A binder for this site on a PRC-barrel domain-containing protein from Burkholderia has to cover hydrophobic side chains while finding hydrogen-bond partners for the exposed backbone between them. A methionine and an isoleucine lie near two glutamates in one part of the site, a phenylalanine sits among aliphatic residues in another, and a strand carrying consecutive glycines offers little but main chain. Nothing here has been assayed: all structures and effects on binding are a model's predictions.

Target sequence: MNAPTEQRLAATEAEIAHIEELSMHLIGGLVKIILTDVADGEVVGIANGLDRTVVGDGLLATVTVTTLDKNRVTLNLLDIEKVESAFLEHRSAFVAAGLLDLSGSSTVH

Starting design, a helical minibinder of 66 residues: SRALRMFLRMAKHLRPVFIEIMGGEPENMEEMMRELEQFREDYLRSGDIYQAAYDFKQRVYRRALQ

Modelled complex:
């Protein structure tokens, strides 16, 4: 159980800037997430939501990603090295899995 | 202003997202500008730049999947 990575807080200006940059790439996207210091550490999925919680003078920032097997994975943004778009490469698989028919049932007004 | 800087920073990210998905043909570029204007209006109305960006990406994905 690697509890420290899920609870690691962003406290420095560099960490907060990194979190902000990642948040822009993550929100609402079908993305490929490259993990820091993990061999073959990629997560591909739809970034459903960001959670940003102030804890003392630090920031806990996490993202929930729905993967192709319909699991939900929660990642600390400090464990993310970079985010790339995965839409063009993976859209067909995610459509087939029923994960990209969001526009067909949207209730956003 | 800070709000203008936040808008421009996110728009700089959203332009290549649109282009990658829809392509950079002239008619798509005009549509991109309309979608970015909608993003601006959503941001100004709600004050929530991440929600406005979320909605932008969903509109673009919907368009590409039609």
């Amino acid at each position: 159980m690697n509890a420290p990575t899920e609870q690691r807080l962003a406290a420095t200006e560099a960490e907060i800037a990194h979190i902000e940059e990642l948040s822009m790439h993550l929100i609402g996207g079908l993305v490929k997430i490259i993990l820091t210091d993990v061999a073959d550490g990629e997560v591909v999925g739809i970034a459903n939501g960001l959670d940003r919680t102030v804890v003392g003078d630090g920031l806990l920032a996490t993202v929930t990603v729905t993967t192709l097997d319909k699991n939900r994975v929660t990642l600390n943004l400090l464990d993310i090295e970079k985010v790339e778009s995965a839409f063009l490469e993976h859209r067909s698989a995610f459509v087939a899995a029923g994960l990209l028919d969001l526009s067909g049932s949207s209730t956003v007004h | 202003s800070r709000a203008l800087r936040m808008f421009l920073r996110m728009a700089k990210h959203l332009r290549p997202v649109f282009i990658e998905i829809m392509g950079g043909e002239p008619e798509n570029m005009e549509e991109m500008m309309r979608e970015l204007e909608q993003f601006r209006e959503d941001y100004l109305r709600s004050g929530d730049i991440y929600q406005a960006a979320y909605d932008f990406k969903q509109r673009v994905y919907r368009r590409a999947l039609q």

In the starting model, Arg9, Met10 and His13 of binder helix 1 gather around target Met24, while binder Glu20 and Ile21 meet target Leu88 and Phe87, respectively. Binder helix 3 follows the target from Ile27 through Leu30 and ends against Phe87, Val95 and Leu100. Each trial modifies the best design so far and is compared with it, and only favored substitutions are carried forward.

Trial 1, E20S, is disfavored by the calculation. Binder Glu20 in helix 1 rests against target Leu88, whereas the shorter serine only grazes that residue and Ser85. Along the same helix, Arg9 loses its salt bridge to target Glu21 and its contact with Met24, and His13 loses its hydrogen bond to the Met24 backbone. New contacts from binder Met10, His13 and Ala53 apparently do not compensate, so the cost may lie in this wider rearrangement.

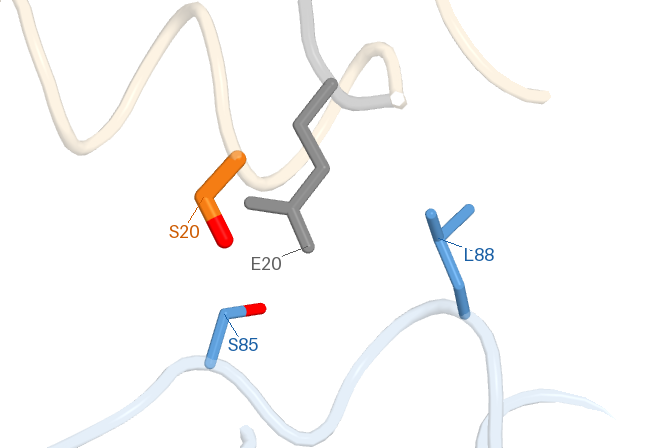
E20S beside target Ser85 and Leu88, with the old side chain in gray, the new one in orange and target residues in blue. These views use one predicted model apiece and draw its polar contacts as dashes; some don't hold up in repeat predictions, and the text doesn't count them.

Trial 2 introduces Y54W in helix 3, and the calculation disfavors it. The tyrosine lies against target Ile27 and Gly28, and tryptophan keeps both contacts while also reaching Asn48. These contacts do not explain the result, although the larger ring may be harder to accommodate so close to the target backbone.

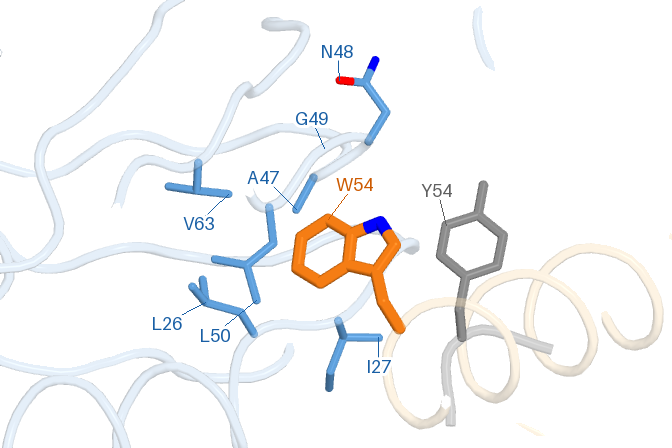
Y54W with nearby target residues, including Ile27, Asn48 and Leu50.

In trial 3, M10D is disfavored. Binder Met10 in helix 1 contacts target Met24, but aspartate finds no stable partner. The neighboring binder Arg9 also loses Met24, along with its salt bridges to target Glu20 and Glu21. Elsewhere, binder Phe39 gains contact with Met24 and binder Tyr50 hydrogen-bonds to target Arg52. A carboxylate is probably a poor match for a hydrophobic side chain flanked by acidic ones.

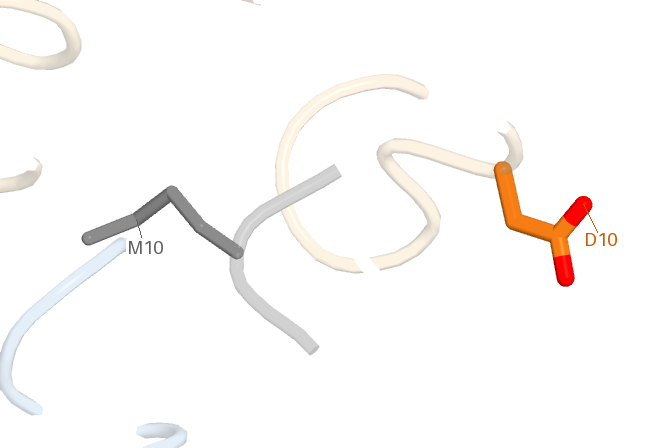
M10D, with the earlier binder superimposed on the new pose and no target residue near enough to draw.

Trial 4 combines E20R/R62M and is strongly disfavored. Beforehand, binder Glu20 touches target Leu88, and Arg62 in helix 3 has no persistent contact. The variant cannot be placed reliably on the target, so its contacts are unknown, and the charge reversal at position 20 cannot be separated from the loss of charge at position 62.

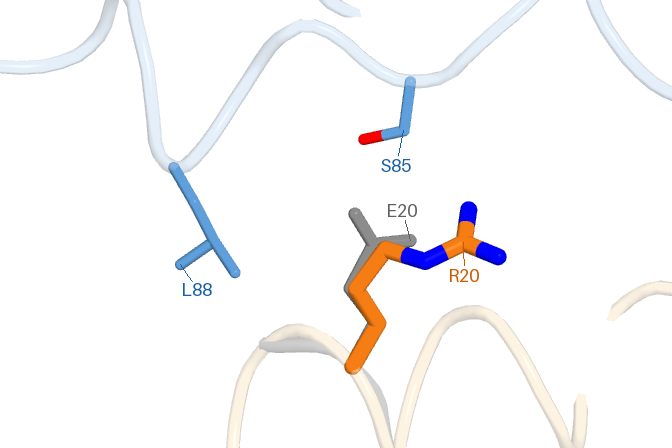
E20R near target Ser85 and Leu88, with the variant superimposed on the earlier design's pose.

Trial 5 makes the helix 3 substitution Y61G, which the calculation strongly disfavors. Binder Tyr61 lies against target Gly29, Leu30, Phe87 and Leu100 and hydrogen-bonds to the Leu30 backbone, meeting both the nonpolar and the polar demands of the site. With glycine, no dependable binding arrangement emerges. Removal of the side chain is the likely cause, perhaps compounded by glycine's tendency to destabilize helices.

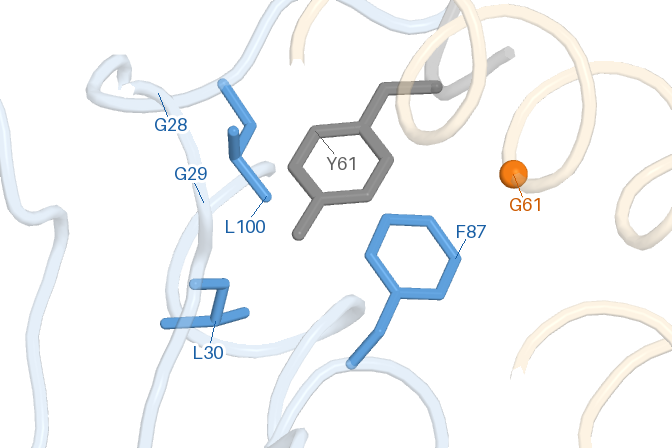
Y61G among target Gly28, Gly29, Leu30, Phe87 and Leu100.

L65P, in trial 6, is disfavored. Near the end of helix 3, binder Leu65 nestles against target Phe87, Val95 and Leu100. Proline gives up this packing and is left with a hydrogen bond from its backbone to target Arg91. Its compact ring probably cannot cover the hydrophobic patch, and its lack of an amide hydrogen may also disturb the last helical turn.

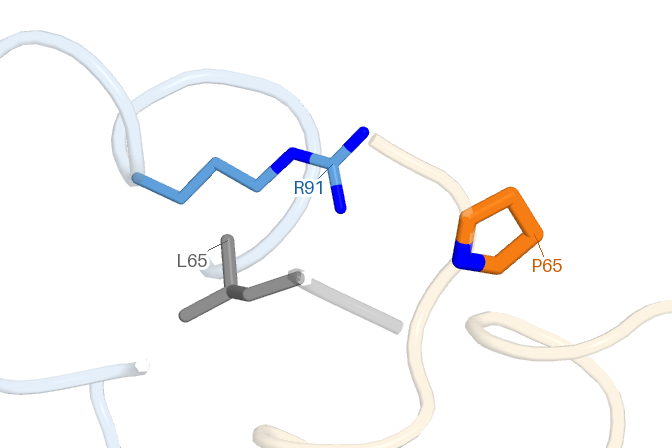
L65P near target Arg91, with the earlier binder superimposed on the new pose.

Trial 7 tests Y61M, and the result is strongly disfavored. The model yields no trustworthy complex to replace the one in which binder Tyr61 spans the target strand and Phe87. Methionine is sizable, hydrophobic and comfortable in a helix, so this outcome and that of glycine together suggest a need for the flat ring, its hydroxyl, or both.

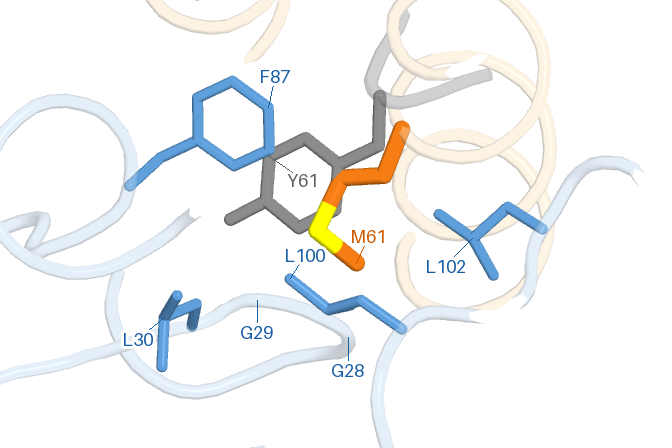
Y61M with surrounding target residues, including Gly29, Leu30, Phe87 and Leu100.

In trial 8, the calculation strongly disfavors I21M/A53W. Binder Ile21 in helix 1 originally contacts target Phe87, while Ala53 in helix 3 only brushes target Ile27. The variant's position on the target is too uncertain for contacts to be assigned. Tryptophan could crowd the interface, or methionine could fit Phe87 poorly, but neither substitution is tested alone.

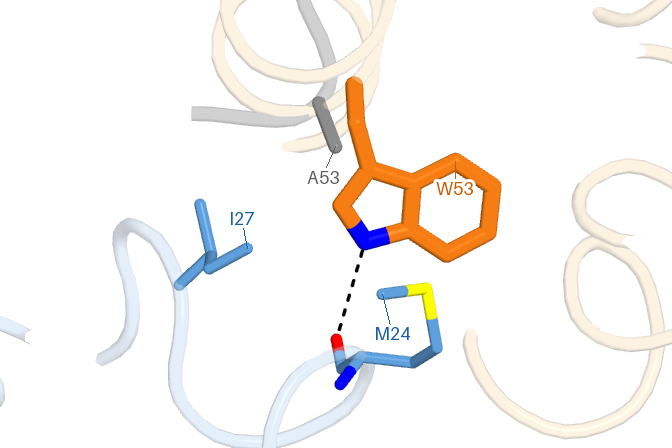
A53W beside target Met24 and Ile27.

Trial 9, I21T/E31V, is favored by the calculation, and both substitutions are carried forward. Threonine at binder position 21 preserves the contact with target Phe87, using a smaller, more polar side chain that is β-branched like isoleucine. Position 31 in helix 2 has no lasting target contact as either glutamate or valine. The contacts offer no clear explanation, and the gain can be assigned only to the pair.

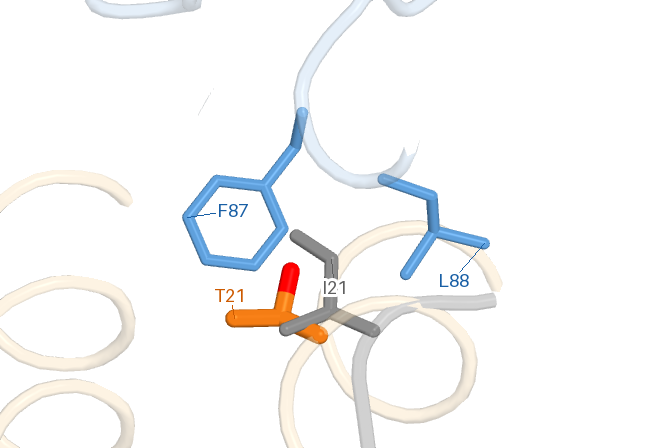
I21T beside target Phe87 and Leu88.

Trial 10 adds K12R, which is favored and joins the best design so far. Neither lysine nor arginine at this helix 1 position engages the target consistently, and the positive charge is conserved. Elsewhere, binder Tyr61 loses its contact with target Leu100, which does not account for an improvement. An effect within the binder, such as arginine's somewhat greater helix preference, is possible.

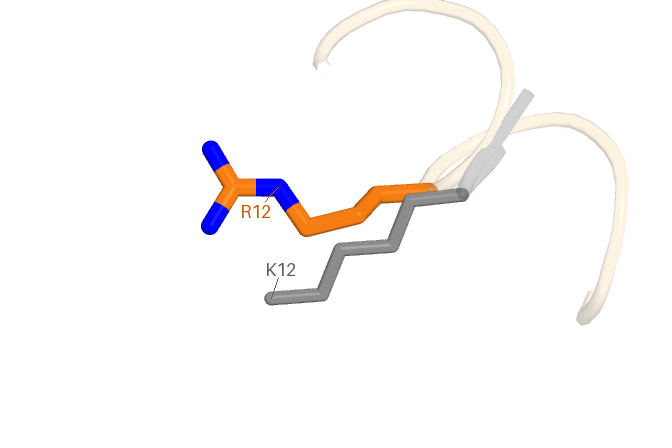
K12R, with no target residue near enough to draw.

The calculation strongly disfavors E20D/T21I in trial 11. Local contacts change little: aspartate skims target Ser85 and Leu88, as glutamate does in the best design so far, and the restored isoleucine still meets Phe87. Other contacts shift, with binder Met10, Leu14 and Val17 gaining target Glu20, Met24 and His25, respectively, while binder Arg9, His13 and Tyr54 lose target Met24, His25 and Asn48. Helix 1 may be seated less well, although either substitution could be responsible.

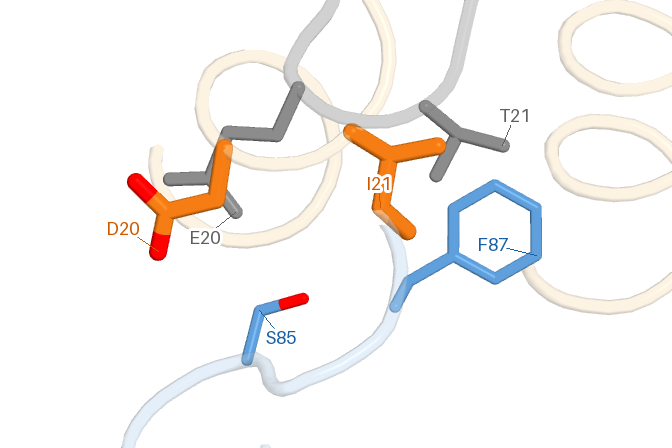
E20D/T21I near target Ser85 and Phe87.

In trial 12, E37Q is favored and is retained. The substitution replaces a carboxylate in binder helix 2 with a neutral amide, and neither residue makes a stable target contact. Direct interactions therefore do not explain the gain, which might reflect altered electrostatics within the binder or at longer range.

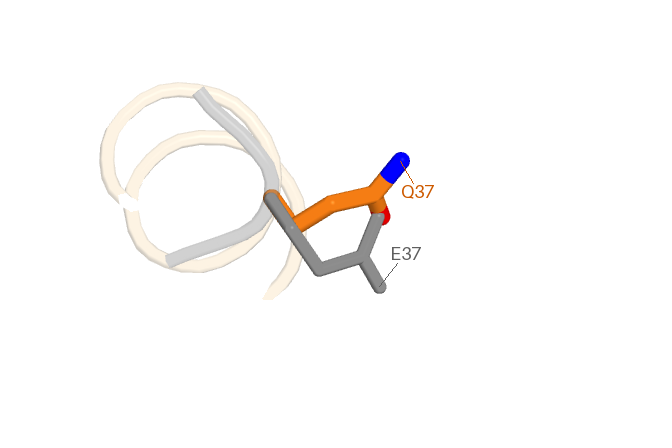
E37Q, with no target residue within drawing distance.

Trial 13 pairs the helix 3 substitutions K57I/R62L and is strongly disfavored. Binder Lys57 hydrogen-bonds to the backbone of target Met24, His25 and Ile27 and lies against Ile27 and Gly28, whereas isoleucine retains only nonpolar contact with Ile27. Binder position 62 exchanges a marginal approach to target Asp101 for contact with Gly104, and binder His13 switches its hydrogen bond from target Glu21 to the Met24 backbone. Binder Met10 and Ala53 gain contact with Ile27, while Tyr50 loses Met24. Loss of the lysine's ammonium group, well suited to exposed carbonyls at the end of a target helix, is a plausible cause, but the paired change does not isolate it.

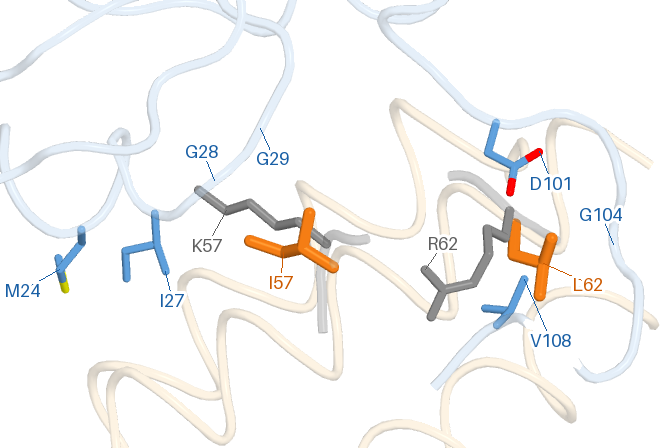
K57I/R62L with target residues including Met24, Ile27, Gly28, Asp101 and Gly104.

Trial 14 introduces P16D, which the calculation favors, and it becomes part of the best design so far. Binder position 16 has no steady partner on the target before or after. Nearby, His13 trades its hydrogen bond to target Glu21 for one to the Met24 backbone, while binder Tyr50 and Lys57 lose packing against Met24 and Ile27, respectively. Removing a proline may regularize helix 1. The His13 switch also appears in trial 13, so it is not by itself a sign of improvement.

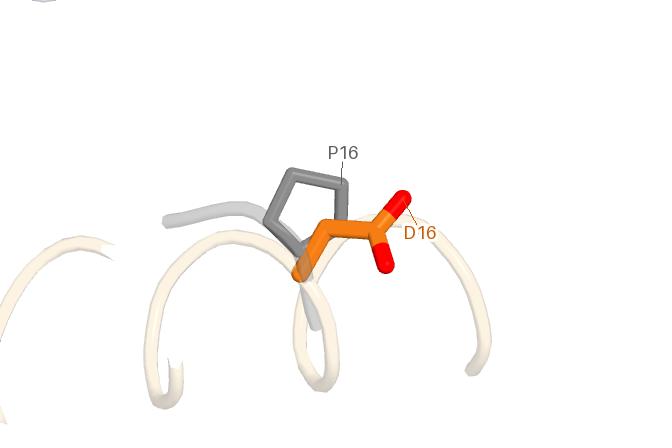
P16D, with no target residue close enough to be shown.

L65R, in trial 15, is strongly disfavored by the calculation. Binder Leu65 at this stage contacts target Phe87, Arg91, Val95, Leu100 and Leu102. Arginine instead lies along Leu102 and Ser103 and hydrogen-bonds to the Leu102 backbone. Binder Tyr61 also loses target Gly29 and its hydrogen bond to Leu30, and binder Tyr50 loses target Leu50. As with proline, a new hydrogen bond seems to be poor compensation for leaving most of the hydrophobic patch.

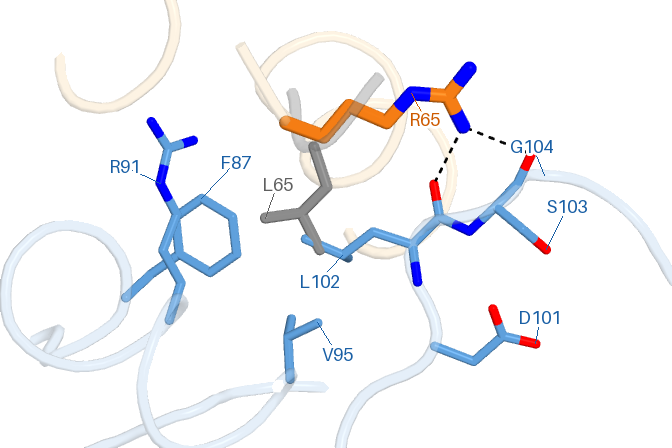
L65R with target residues including Phe87, Arg91, Val95, Leu102 and Ser103.

Trial 16, E20I, leaves the prediction essentially unchanged, and binder Glu20 stays. Both side chains make only glancing contact with target Ser85 and Leu88. This peripheral position evidently does not require a negative charge in the current design, although the earlier serine result cautions against assuming that any residue will do.

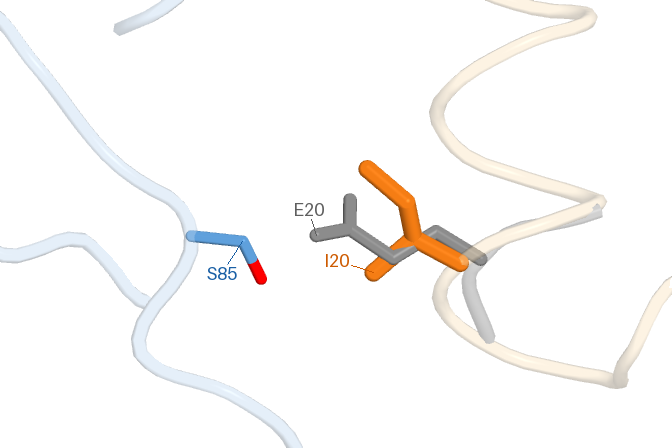
E20I beside target Ser85.

In trial 17, Y54N is neither favored nor disfavored, so the tyrosine is kept. Binder Tyr54 contacts target Ile27, Gly28 and Asn48. Asparagine lets go of Asn48 but holds the others and adds a hydrogen bond to the Gly28 backbone. That bond may offset the smaller packing surface, and together with the tryptophan result this suggests that bulk alone brings little here.

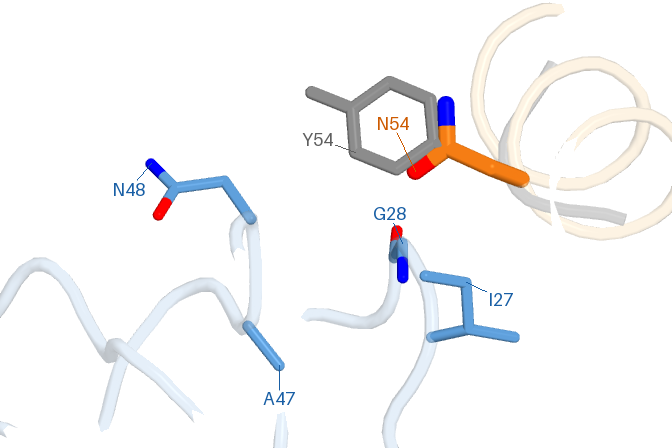
Y54N among target Ile27, Gly28, Ala47 and Asn48.

Trial 18 makes the substitution M10V, and the calculation disfavors it. Valine still touches target Met24, as methionine does, but binder Arg9 loses its contact with that residue and binder Tyr50 loses target Leu50. Aspartate at position 10 also separates Arg9 from Met24, which suggests that methionine's long, flexible side chain supports the surrounding packing in a way that these shorter ones do not.

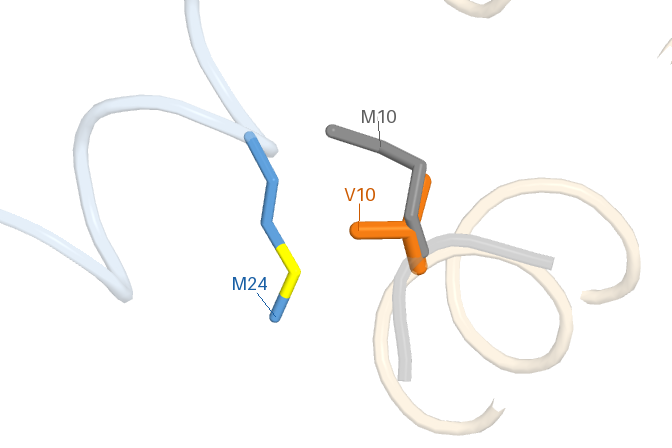
M10V beside target Met24.

The best design overall is the one from trial 14. It carries K12R/P16D/I21T/E31V/E37Q, is strongly favored over the start by the calculation, and has a confidently predicted interface.

Final sequence: SRALRMFLRMARHLRDVFIETMGGEPENMEVMMRELQQFREDYLRSGDIYQAAYDFKQRVYRRALQ

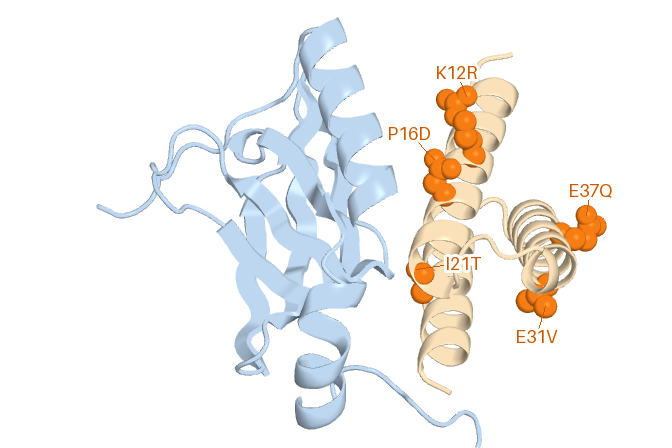
The final complex, with the target in pale blue, the binder in pale orange and side chains that differ from the start as orange spheres.

The predictions favor a binder whose helix 3 covers the target's hydrophobic residues and satisfies the backbone between them. Binder position 61 calls for tyrosine, which packs against target Phe87 and hydrogen-bonds to the Leu30 backbone, and position 65 for an aliphatic residue such as leucine on the patch around Phe87, Val95 and Leu100. Position 57 probably needs a long hydrogen-bond donor such as lysine, although the evidence comes from a paired substitution. On helix 1, methionine is preferred at position 10, where it joins Arg9 and His13 around target Met24 while Arg9 pairs with target Glu21. Threonine at binder position 21 is compatible with target Phe87, and positions 20 and 54 tolerate isoleucine and asparagine, respectively.

The calculation argues against glycine or methionine at binder position 61, proline or arginine at 65, aspartate or valine at 10, tryptophan at 54 and serine at 20. Apart from I21T, the retained substitutions lie where the binder has no steady target contact. The predictions thus favor preserving the central interface residues while adjusting the helices that hold them in place.